# Side-chain replacements in a minibinder against an archaeal DNA repair methyltransferase

The target was an archaeal methylated-DNA--[protein]-cysteine S-methyltransferase, an enzyme that repairs DNA by transferring an alkyl group from a damaged base to one of its own cysteines.

Target sequence: MVFQFFSTFFSLFDTFTIIWVENDSDVRVQRIFLSDPVKKSEIKAIEAFKEVESSSSSIIEELGLKIIQFLEGEKIIFDLQLIDFDQCSNIQKKVLLAEHGIPRGWVSTYKQIANKIGIPNGARVVGNALARNSFPIIIPCHRAIKSNGELGGFQGGIKMKRILLEMEGIEFSSKGKVITNNICY

Starting minibinder, 66 residues: MRREFFEHVFEQLKEYFSSHGIELKDEEFKKLLKDFQEFLEKLSVKQREEAYKGAYEYLRELAAKQ

Predicted complex (target, then binder):
């Protein structure tokens, strides 16, 4: 029997909520919700997962504290051992893995990520996969932008995406477009 | 803590209070945030989470009174 739980943490950017499961002492993360200006993460979690219960785990607490530190500007690289990719399509998994490979202080574009994973003309497919990113922060989807330098969407909202990039050393034009030579793929 | 964080938090809180009829002078608000940043820097990560919880729960209480 697999039990789904949620754990909510407060950060500089209000709450984030981790959905996780435990099966025979194996703890896996199934979703991360961020708060945005319209809806708090714990509300998003309850609406998406009707039968989850609040709980804690030392593994999830440690992950939550690392996410808090990341959101405070600490240089943290997340490994993917806890992530439950079983809910992802094959395409989405490829996109998320390529996204995870974008280093702090760098960006990529939806087009370049599509080329990286072998999907010609797949920028829209990549954008949709990142809009559905079940694991923001651990998979740093704030580092993917449009080819014209515009930010695109982010689960935590555009203001949060810009602040995260600025913390990572990315500069912006007066029109809000990314200015950088640090573009990977 | 990075100064850019507190400048962003400052503008969000100022916009929030302004939407509820509370106008704070920029210098008073910047001083409060600086004192808060210095306070947070002396805490563990777990203690900083508790501080964030207190701050956001207070803001939610203010919003609920509208």
């Amino acid at each position: 029997m697999v039990f789904q739980f949620f754990s909510t943490f407060f950060s500089l950017f209000d709450t984030f909520t981790i959905i996780w499961v435990e099966n025979d002492s194996d703890v896996r993360v199934q979703r991360i919700f961020l708060s945005d200006p319209v809806k708090k993460s714990e509300i998003k979690a309850i609406e998406a997962f009707k039968e989850v219960e609040s709980s804690s785990s030392s593994i999830i607490e440690e992950l939550g504290l690392k996410i808090i530190q990341f959101l405070e500007g600490e240089k943290i690289i997340f490994d993917l051992q806890l992530i439950d990719f079983d809910q992802c399509s094959n395409i989405q998994k490829k996109v998320l893995l390529a996204e995870h490979g974008i280093p702090r202080g760098w960006v990529s574009t939806y087009k370049q990520i599509a080329n990286k994973i072998g999907i010609p003309n797949g920028a829209r497919v990549v954008g949709n996969a990142l809009a559905r990113n079940s694991f923001p922060i651990i998979i740093p989807c704030h580092r993917a932008i449009k080819s014209n330098g515009e930010l695109g969407g982010f689960q935590g909202g555009i203001k949060m995406k810009r602040i995260l990039l600025e913390m990572e050393g990315i500069e912006f034009s007066s029109k809000g477009k990314v200015i950088t030579n640090n573009i990977c793929y | 803590m990075r100064r850019e964080f507190f400048e962003h938090v400052f503008e969000q809180l100022k916009e929030y209070f302004s939407s509820h009829g509370i106008e704070l002078k920029d210098e008073e608000f910047k001083k409060l945030l600086k004192d808060f940043q210095e306070f947070l820097e002396k805490l563990s990560v777990k203690q900083r989470e508790e501080a964030y919880k207190g701050a956001y729960e207070y803001l939610r209480e203010l919003a609920a009174k509208q």

The site centred on a target strand and loop running from F9 to D14, together with a neighbouring helix bearing L65, I68 and E72. It offered hydrophobic side chains, accessible backbone and acidic groups, which the starting binder met mainly with its third helix. Residues nearer the binder's N-terminus reached another target helix, carrying K159, I163 and M167.

All structures and outcomes described here were predictions of a structural model, plausible but never verified by measurement. Each mutant was built on the running best, initially the starting design.

## 1. Positions 15 and 49

The first mutant combined E to I at position 15 with E to G at position 49. Binder E15 had formed a salt bridge with target K159, while E49 lay against target F9, F10 and I68 and hydrogen-bonded to the F10 backbone. The mutant was predicted to perform on par with the running best and was not kept. Both new residues only grazed the target, suggesting that neither glutamate was essential.

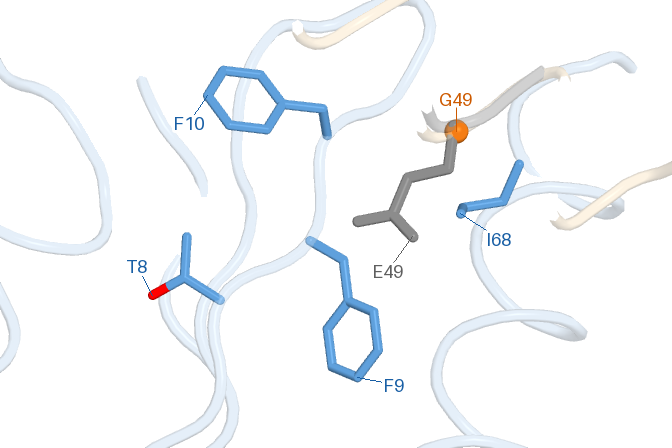
E to G at position 49 beside target F9, F10 and I68, with the old side chain gray, the new one orange and target residues blue. Only one of the repeated predictions is pictured each time, with dashes for its possible hydrogen bonds; the description keeps to bonds found in a majority of the models.

## 2. Position 49

E to H at position 49 altered only the glutamate facing target F9, F10 and I68. Modelled binding was left essentially unchanged, and the starting design remained. Histidine reproduced the packing and the backbone hydrogen bond, which probably made it an equivalent substitute, although binder F5 lost some contacts.

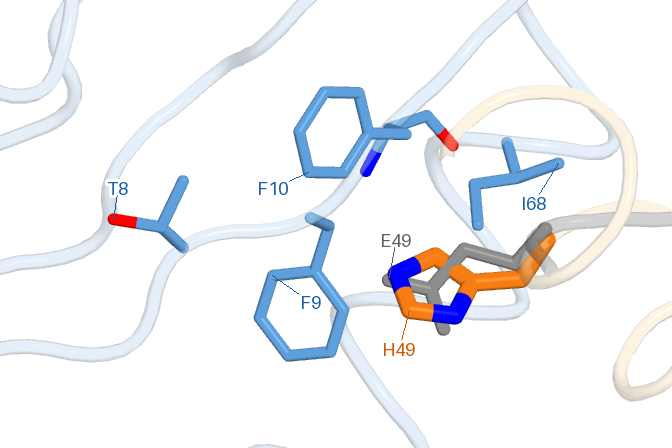
E to H at position 49 beside target F9, F10 and I68.

## 3. Position 48

R to N at position 48 replaced a third-helix arginine that rested against target E72 and formed a salt bridge with it. This mutant was expected to bind far less avidly than the running best. It could not be placed reliably on the target. Short, neutral asparagine presumably lacked both the reach and the charge to pair with that glutamate.

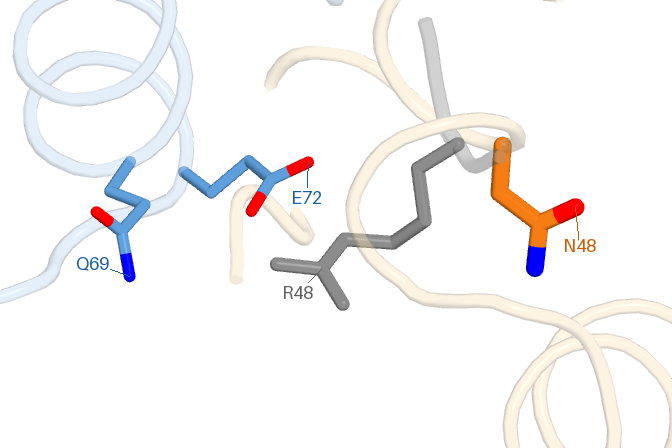
R to N at position 48, overlaid on the earlier pose, with target Q69 and E72.

## 4. Positions 2 and 53

R to T at position 2 accompanied K to L at position 53. Binder R2, in the N-terminal loop, had only brushed target E72 and M167, whereas K53 in the third helix leaned on target F10. The mutant was predicted to lose much of its affinity. No dependable binding arrangement emerged, and the modest original contacts did not explain so large a loss.

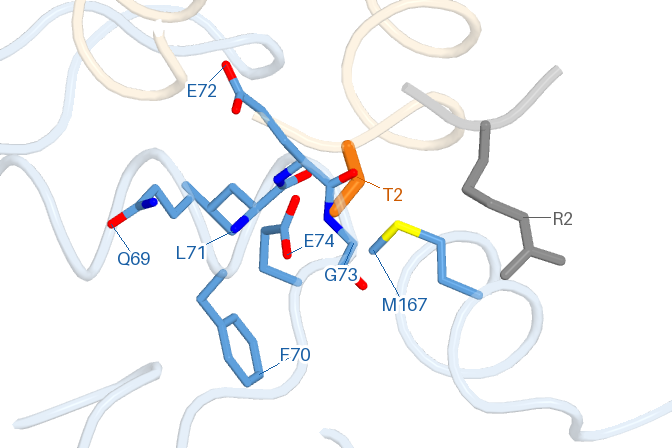
R to T at position 2, overlaid on the earlier pose, with target E72 and M167.

## 5. Positions 48 and 52

R to G at position 48 was paired with Y to A at position 52. Both old residues had engaged target E72, the tyrosine through a hydrogen bond while its ring covered target F10, S11 and L12. In the model, this mutant performed far worse than the running best. Its position on the target was uncertain, probably because the small replacements emptied the centre of the interface; glycine may also have destabilised the helix.

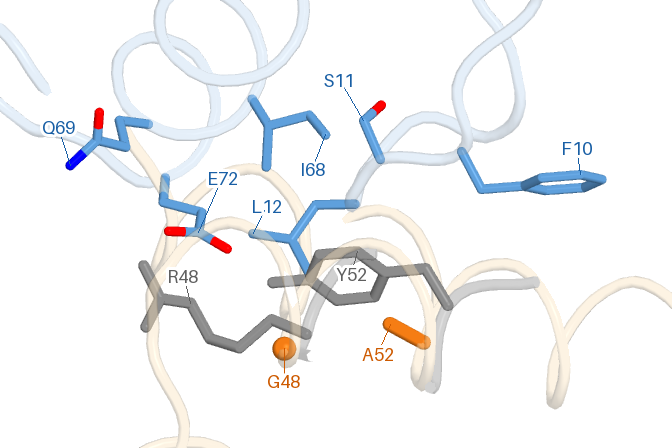
R to G at position 48 and Y to A at position 52, overlaid on the earlier pose, with target F10, L12 and E72.

## 6. Positions 48 and 53

R to F at position 48 and K to R at position 53 changed partners of target E72 and F10, respectively. With both introduced, predicted binding was greatly weakened, and no convincing complex formed. Phenylalanine offered bulk without charge, so the missing salt bridge was a likely cause, though position 53 may have contributed.

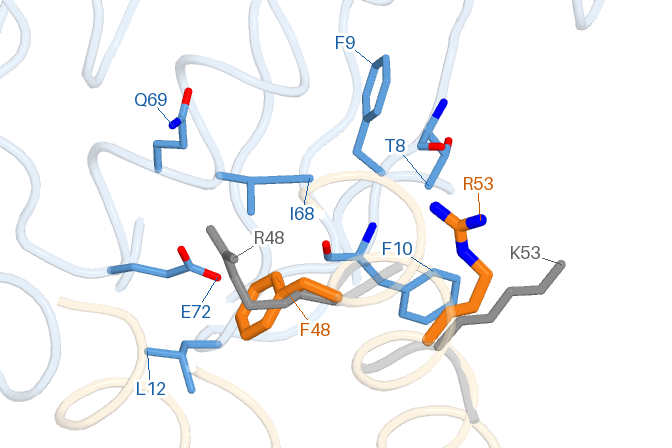
R to F at position 48 and K to R at position 53, overlaid on the earlier pose, with target F10 and E72.

## 7. Positions 52 and 53

Y to L at position 52 and K to I at position 53 replaced neighbours that both touched target F10, the tyrosine also bonding to target E72. The mutant was expected to bind much less avidly than the running best. Its placement was unresolved, which suggested that aliphatic side chains could not stand in for this pair through hydrophobicity alone.

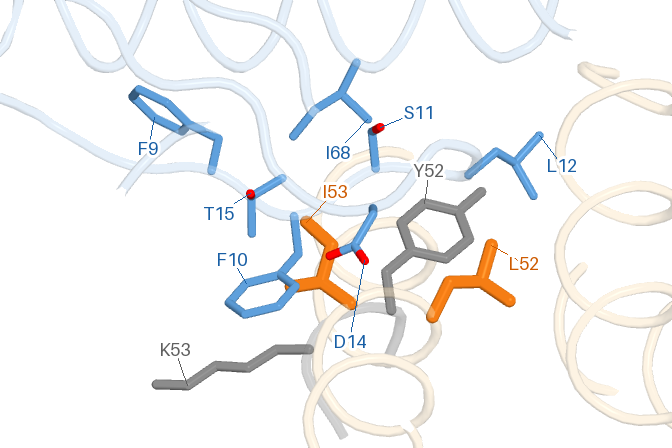
Y to L at position 52 and K to I at position 53, overlaid on the earlier pose, with target F10, S11 and L12.

## 8. Position 5

F to R at position 5 replaced a loop residue nestled among target L12, L71, E72, G73 and M167. The mutant was predicted to gain affinity and became the running best. Arginine retained only the contact with target G73, but the binder shifted, bringing its Q12 against target R162 and E166 and its Y16 against target F13. Other contacts lapsed, including the salt bridge from binder R60 to target E42. The gain may have reflected closer engagement of the first helix, or a positive charge suited to target E72 and E74 nearby.

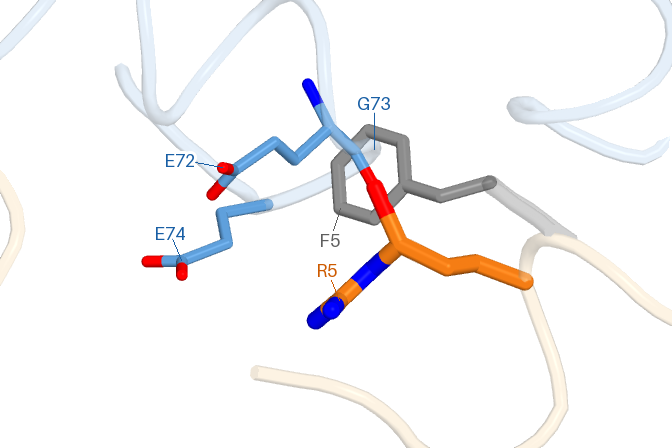
F to R at position 5, with the old binder overlaid on the new pose beside target E72, G73 and E74.

## 9. Positions 48 and 53

R to E at position 48 was combined with K to R at position 53. Binder R48 now formed salt bridges with target E72 and E74, and K53 still met target F10. Computed performance was far worse than that of the running best. No trustworthy pose was found, plausibly because the reversed charge repelled those glutamates, although the two replacements were not separated.

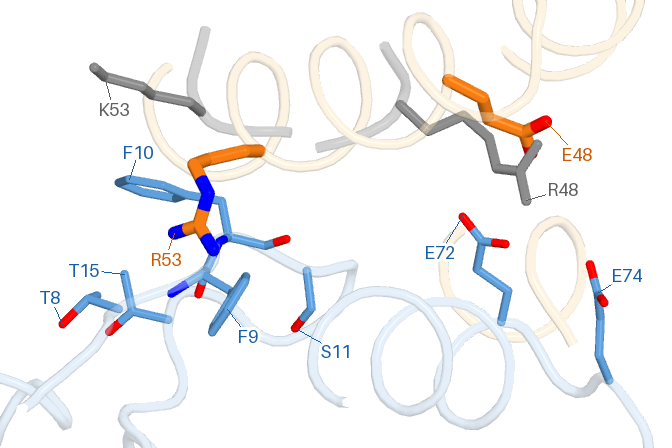
R to E at position 48 and K to R at position 53, overlaid on the earlier pose, with target F10, E72 and E74.

## 10. Positions 1 and 60

This mutant carried M to T at position 1 and R to L at position 60. Binder M1 had touched target E72, while R60 paired with target D14 near the like-charged target K40. The replacements weakened predicted binding. Threonine made no lasting contact and leucine merely skimmed target K40, losses that apparently outweighed a new salt bridge from binder R2 to target E74.

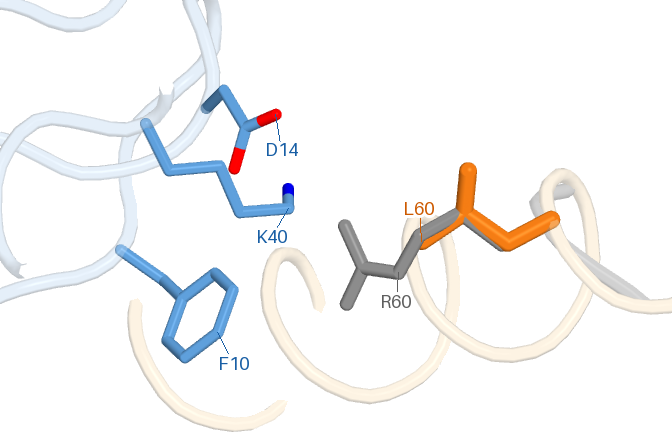
R to L at position 60 beside target F10, D14 and K40.

## 11. Positions 15 and 52

E to D at position 15 came with Y to R at position 52. Binder E15 now scarcely reached target K159, whereas Y52 still spanned target F10, S11, L12 and E72. The mutant was expected to bind far less avidly, and its orientation could not be established. Loss of the tyrosine seemed the likelier cause, even though arginine could in principle have paired with target E72.

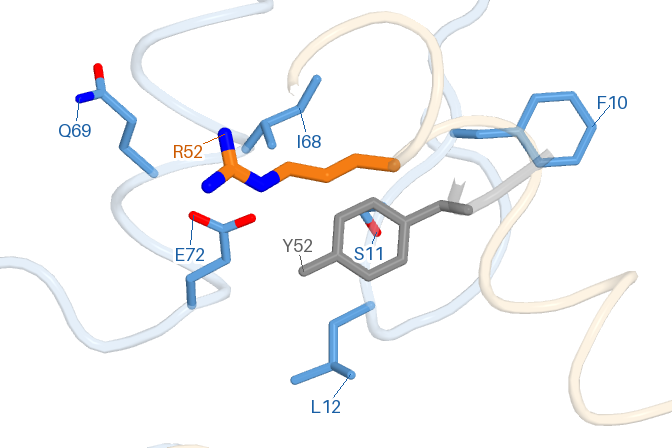
Y to R at position 52, overlaid on the earlier pose, with target F10, L12 and E72.

## 12. Positions 9 and 56

V to L at position 9 was made alongside Y to R at position 56. Binder V9 had contacted target M167, and Y56 lay over target L12 and D14, hydrogen-bonding to their backbone. A large loss of affinity was predicted, with no well-defined complex. Flexible arginine may have been unable to mimic the ring's fit, or leucine may have crowded its surroundings.

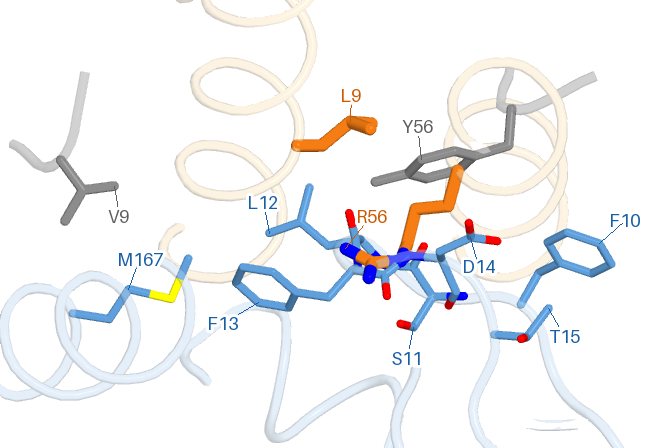
V to L at position 9 and Y to R at position 56, overlaid on the earlier pose, with target L12, D14 and M167.

## 13. Positions 53 and 56

K to L at position 53 and Y to K at position 56 altered the contacts with target F10 and with target L12 and D14, respectively. The mutant performed far worse than the running best in the model and found no settled placement. This again hinted that a flexible cation could not replace the tyrosine, although leucine 53 had also featured in an earlier large loss.

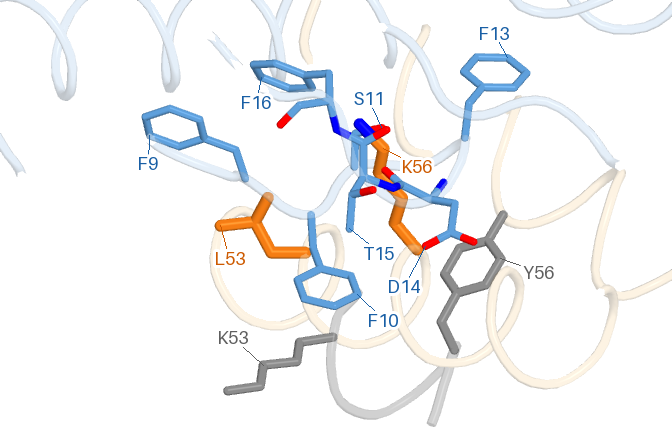
K to L at position 53 and Y to K at position 56, overlaid on the earlier pose, with target F10 and D14.

## 14. Position 2

R to H at position 2 replaced an arginine lying near the positive charge of target K75. Computed binding was essentially unchanged, and the replacement was not retained. Histidine lightly touched target E74 while contacts elsewhere were both gained and lost, consistent with a peripheral position.

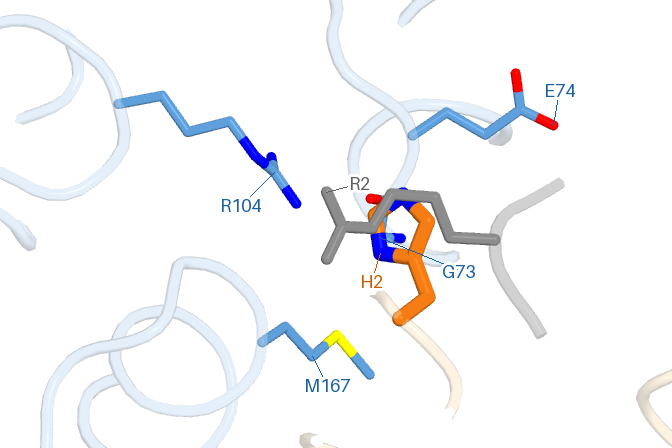
R to H at position 2, with the old binder overlaid on the new pose beside target G73 and E74.

## 15. Positions 25 and 49

K to G at position 25 was joined by E to H at position 49. Binder K25, in a loop, had no persistent target contact; E49 sat against target F9, F10 and I68, now close to target E61. The mutant was expected to bind more avidly and became the running best.

Histidine preserved the packing and backbone hydrogen bond, while glycine stayed clear of the target. Binder F36, L40 and K46 gained contacts with target L12, E72 and L65, respectively. Relief of repulsion from target E61 may have helped, but histidine alone had made no difference in the starting design, so altered loop flexibility was also a candidate.

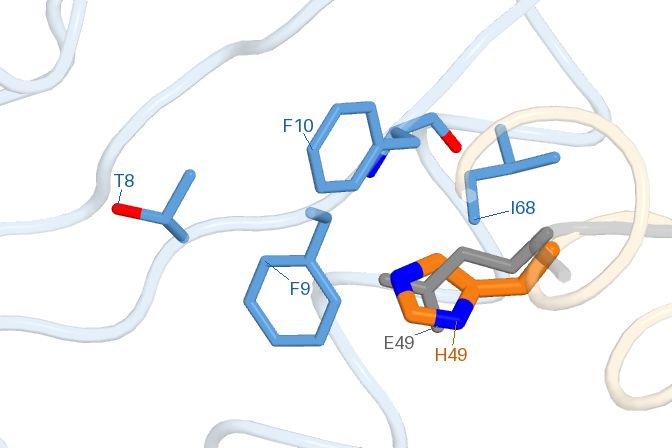
E to H at position 49 beside target F9, F10 and I68.

## 16. Positions 16 and 23

Y to F at position 16 accompanied E to N at position 23. Binder Y16, in the first helix, had rested on target F13 and I163, whereas loop residue E23 had no regular partner. The mutant was predicted to lose affinity. The binder shifted, neither new residue held a contact, and its Q12 and L13 parted from target R162 and I163. The tyrosine hydroxyl may therefore have helped to seat this helix, though its effect was not isolated.

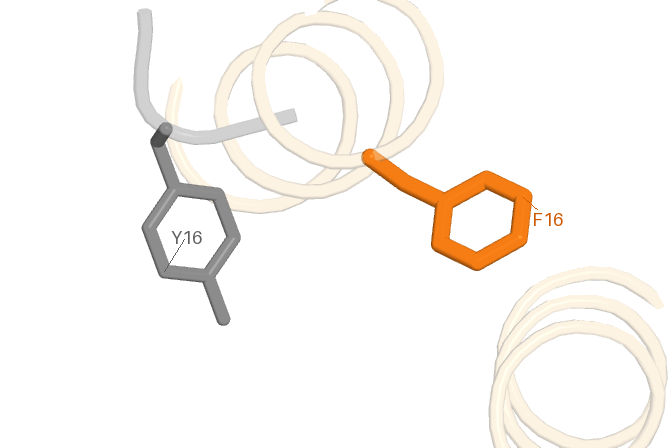
Y to F at position 16, with the old binder overlaid on the new pose.

## 17. Positions 17 and 56

F to M at position 17 was paired with Y to F at position 56. Binder F17 had just grazed target L12, while Y56 covered target F10, L12 and D14 and bonded to the loop backbone. Predicted performance fell below that of the running best. Methionine made no stable contact, and phenylalanine kept the packing without the hydrogen bonds, pointing to the missing hydroxyl as the more probable cause.

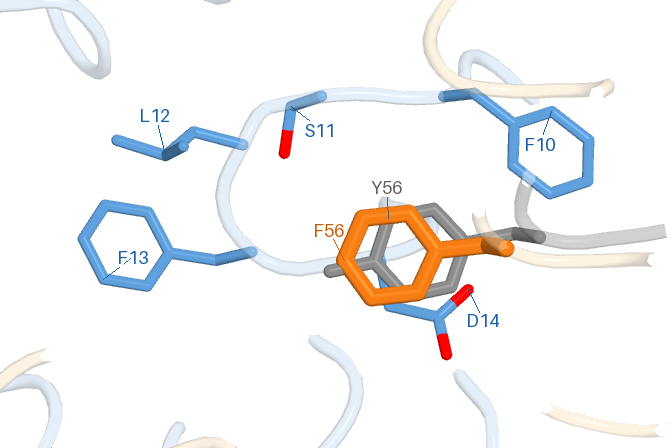
Y to F at position 56 beside target F10, L12 and D14.

## 18. Positions 4 and 40

E to P at position 4 was combined with L to S at position 40. Binder E4 had made glancing contact with target E166 and M167, and L40 in the second helix had pressed on target E72. Together the replacements improved modelled binding and were kept. Proline settled against target E72 and G73, serine hardly reached E72, and binder E15 and Y16 gained packing against target K159. A stiffer N-terminal loop or removal of an acid near target E166 could have helped, but neither replacement could be credited alone.

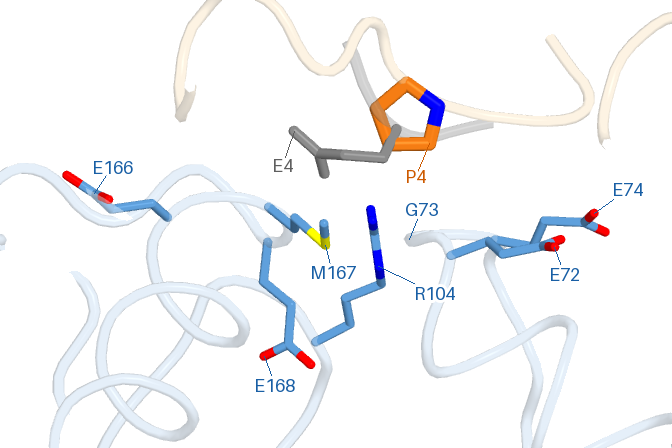
E to P at position 4 beside target E72, G73, E166 and M167.

## The final design and the preferences of the target

The best design overall was mutant 18, predicted to bind far better than the start and with a confidently modelled interface. It carried E to P at position 4, F to R at position 5, K to G at position 25, L to S at position 40 and E to H at position 49.

Final sequence: MRRPRFEHVFEQLKEYFSSHGIELGDEEFKKLLKDFQEFSEKLSVKQRHEAYKGAYEYLRELAAKQ

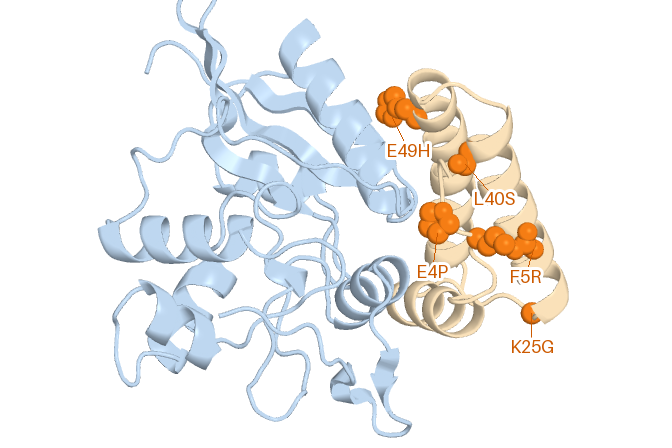
The final complex, with the target pale blue, the binder pale orange and side chains that differ from the start as orange spheres.

The predictions favored preserving the third helix's central contacts: arginine at position 48 to pair with target E72 and E74, tyrosine at 52 to cover target F10 to L12 and bond to E72, and tyrosine at 56 to bond to the target loop's backbone. Binder K53 against target F10 and R60 against target D14 and E42 also appeared worth keeping. Of these positions, only 48 was tested alone.

Around this core, the predictions favored a first helix seated along target K159 to I163, with binder Y16 hydrogen-bonded to the backbone of target F13. Gains came with arginine at position 5 and with paired replacements that included proline at 4 and histidine at 49. The changes to avoid were neutral or acidic residues at position 48, non-aromatic residues at 52 or 56 and, more tentatively, loss of the tyrosine hydroxyl at 16 or 56.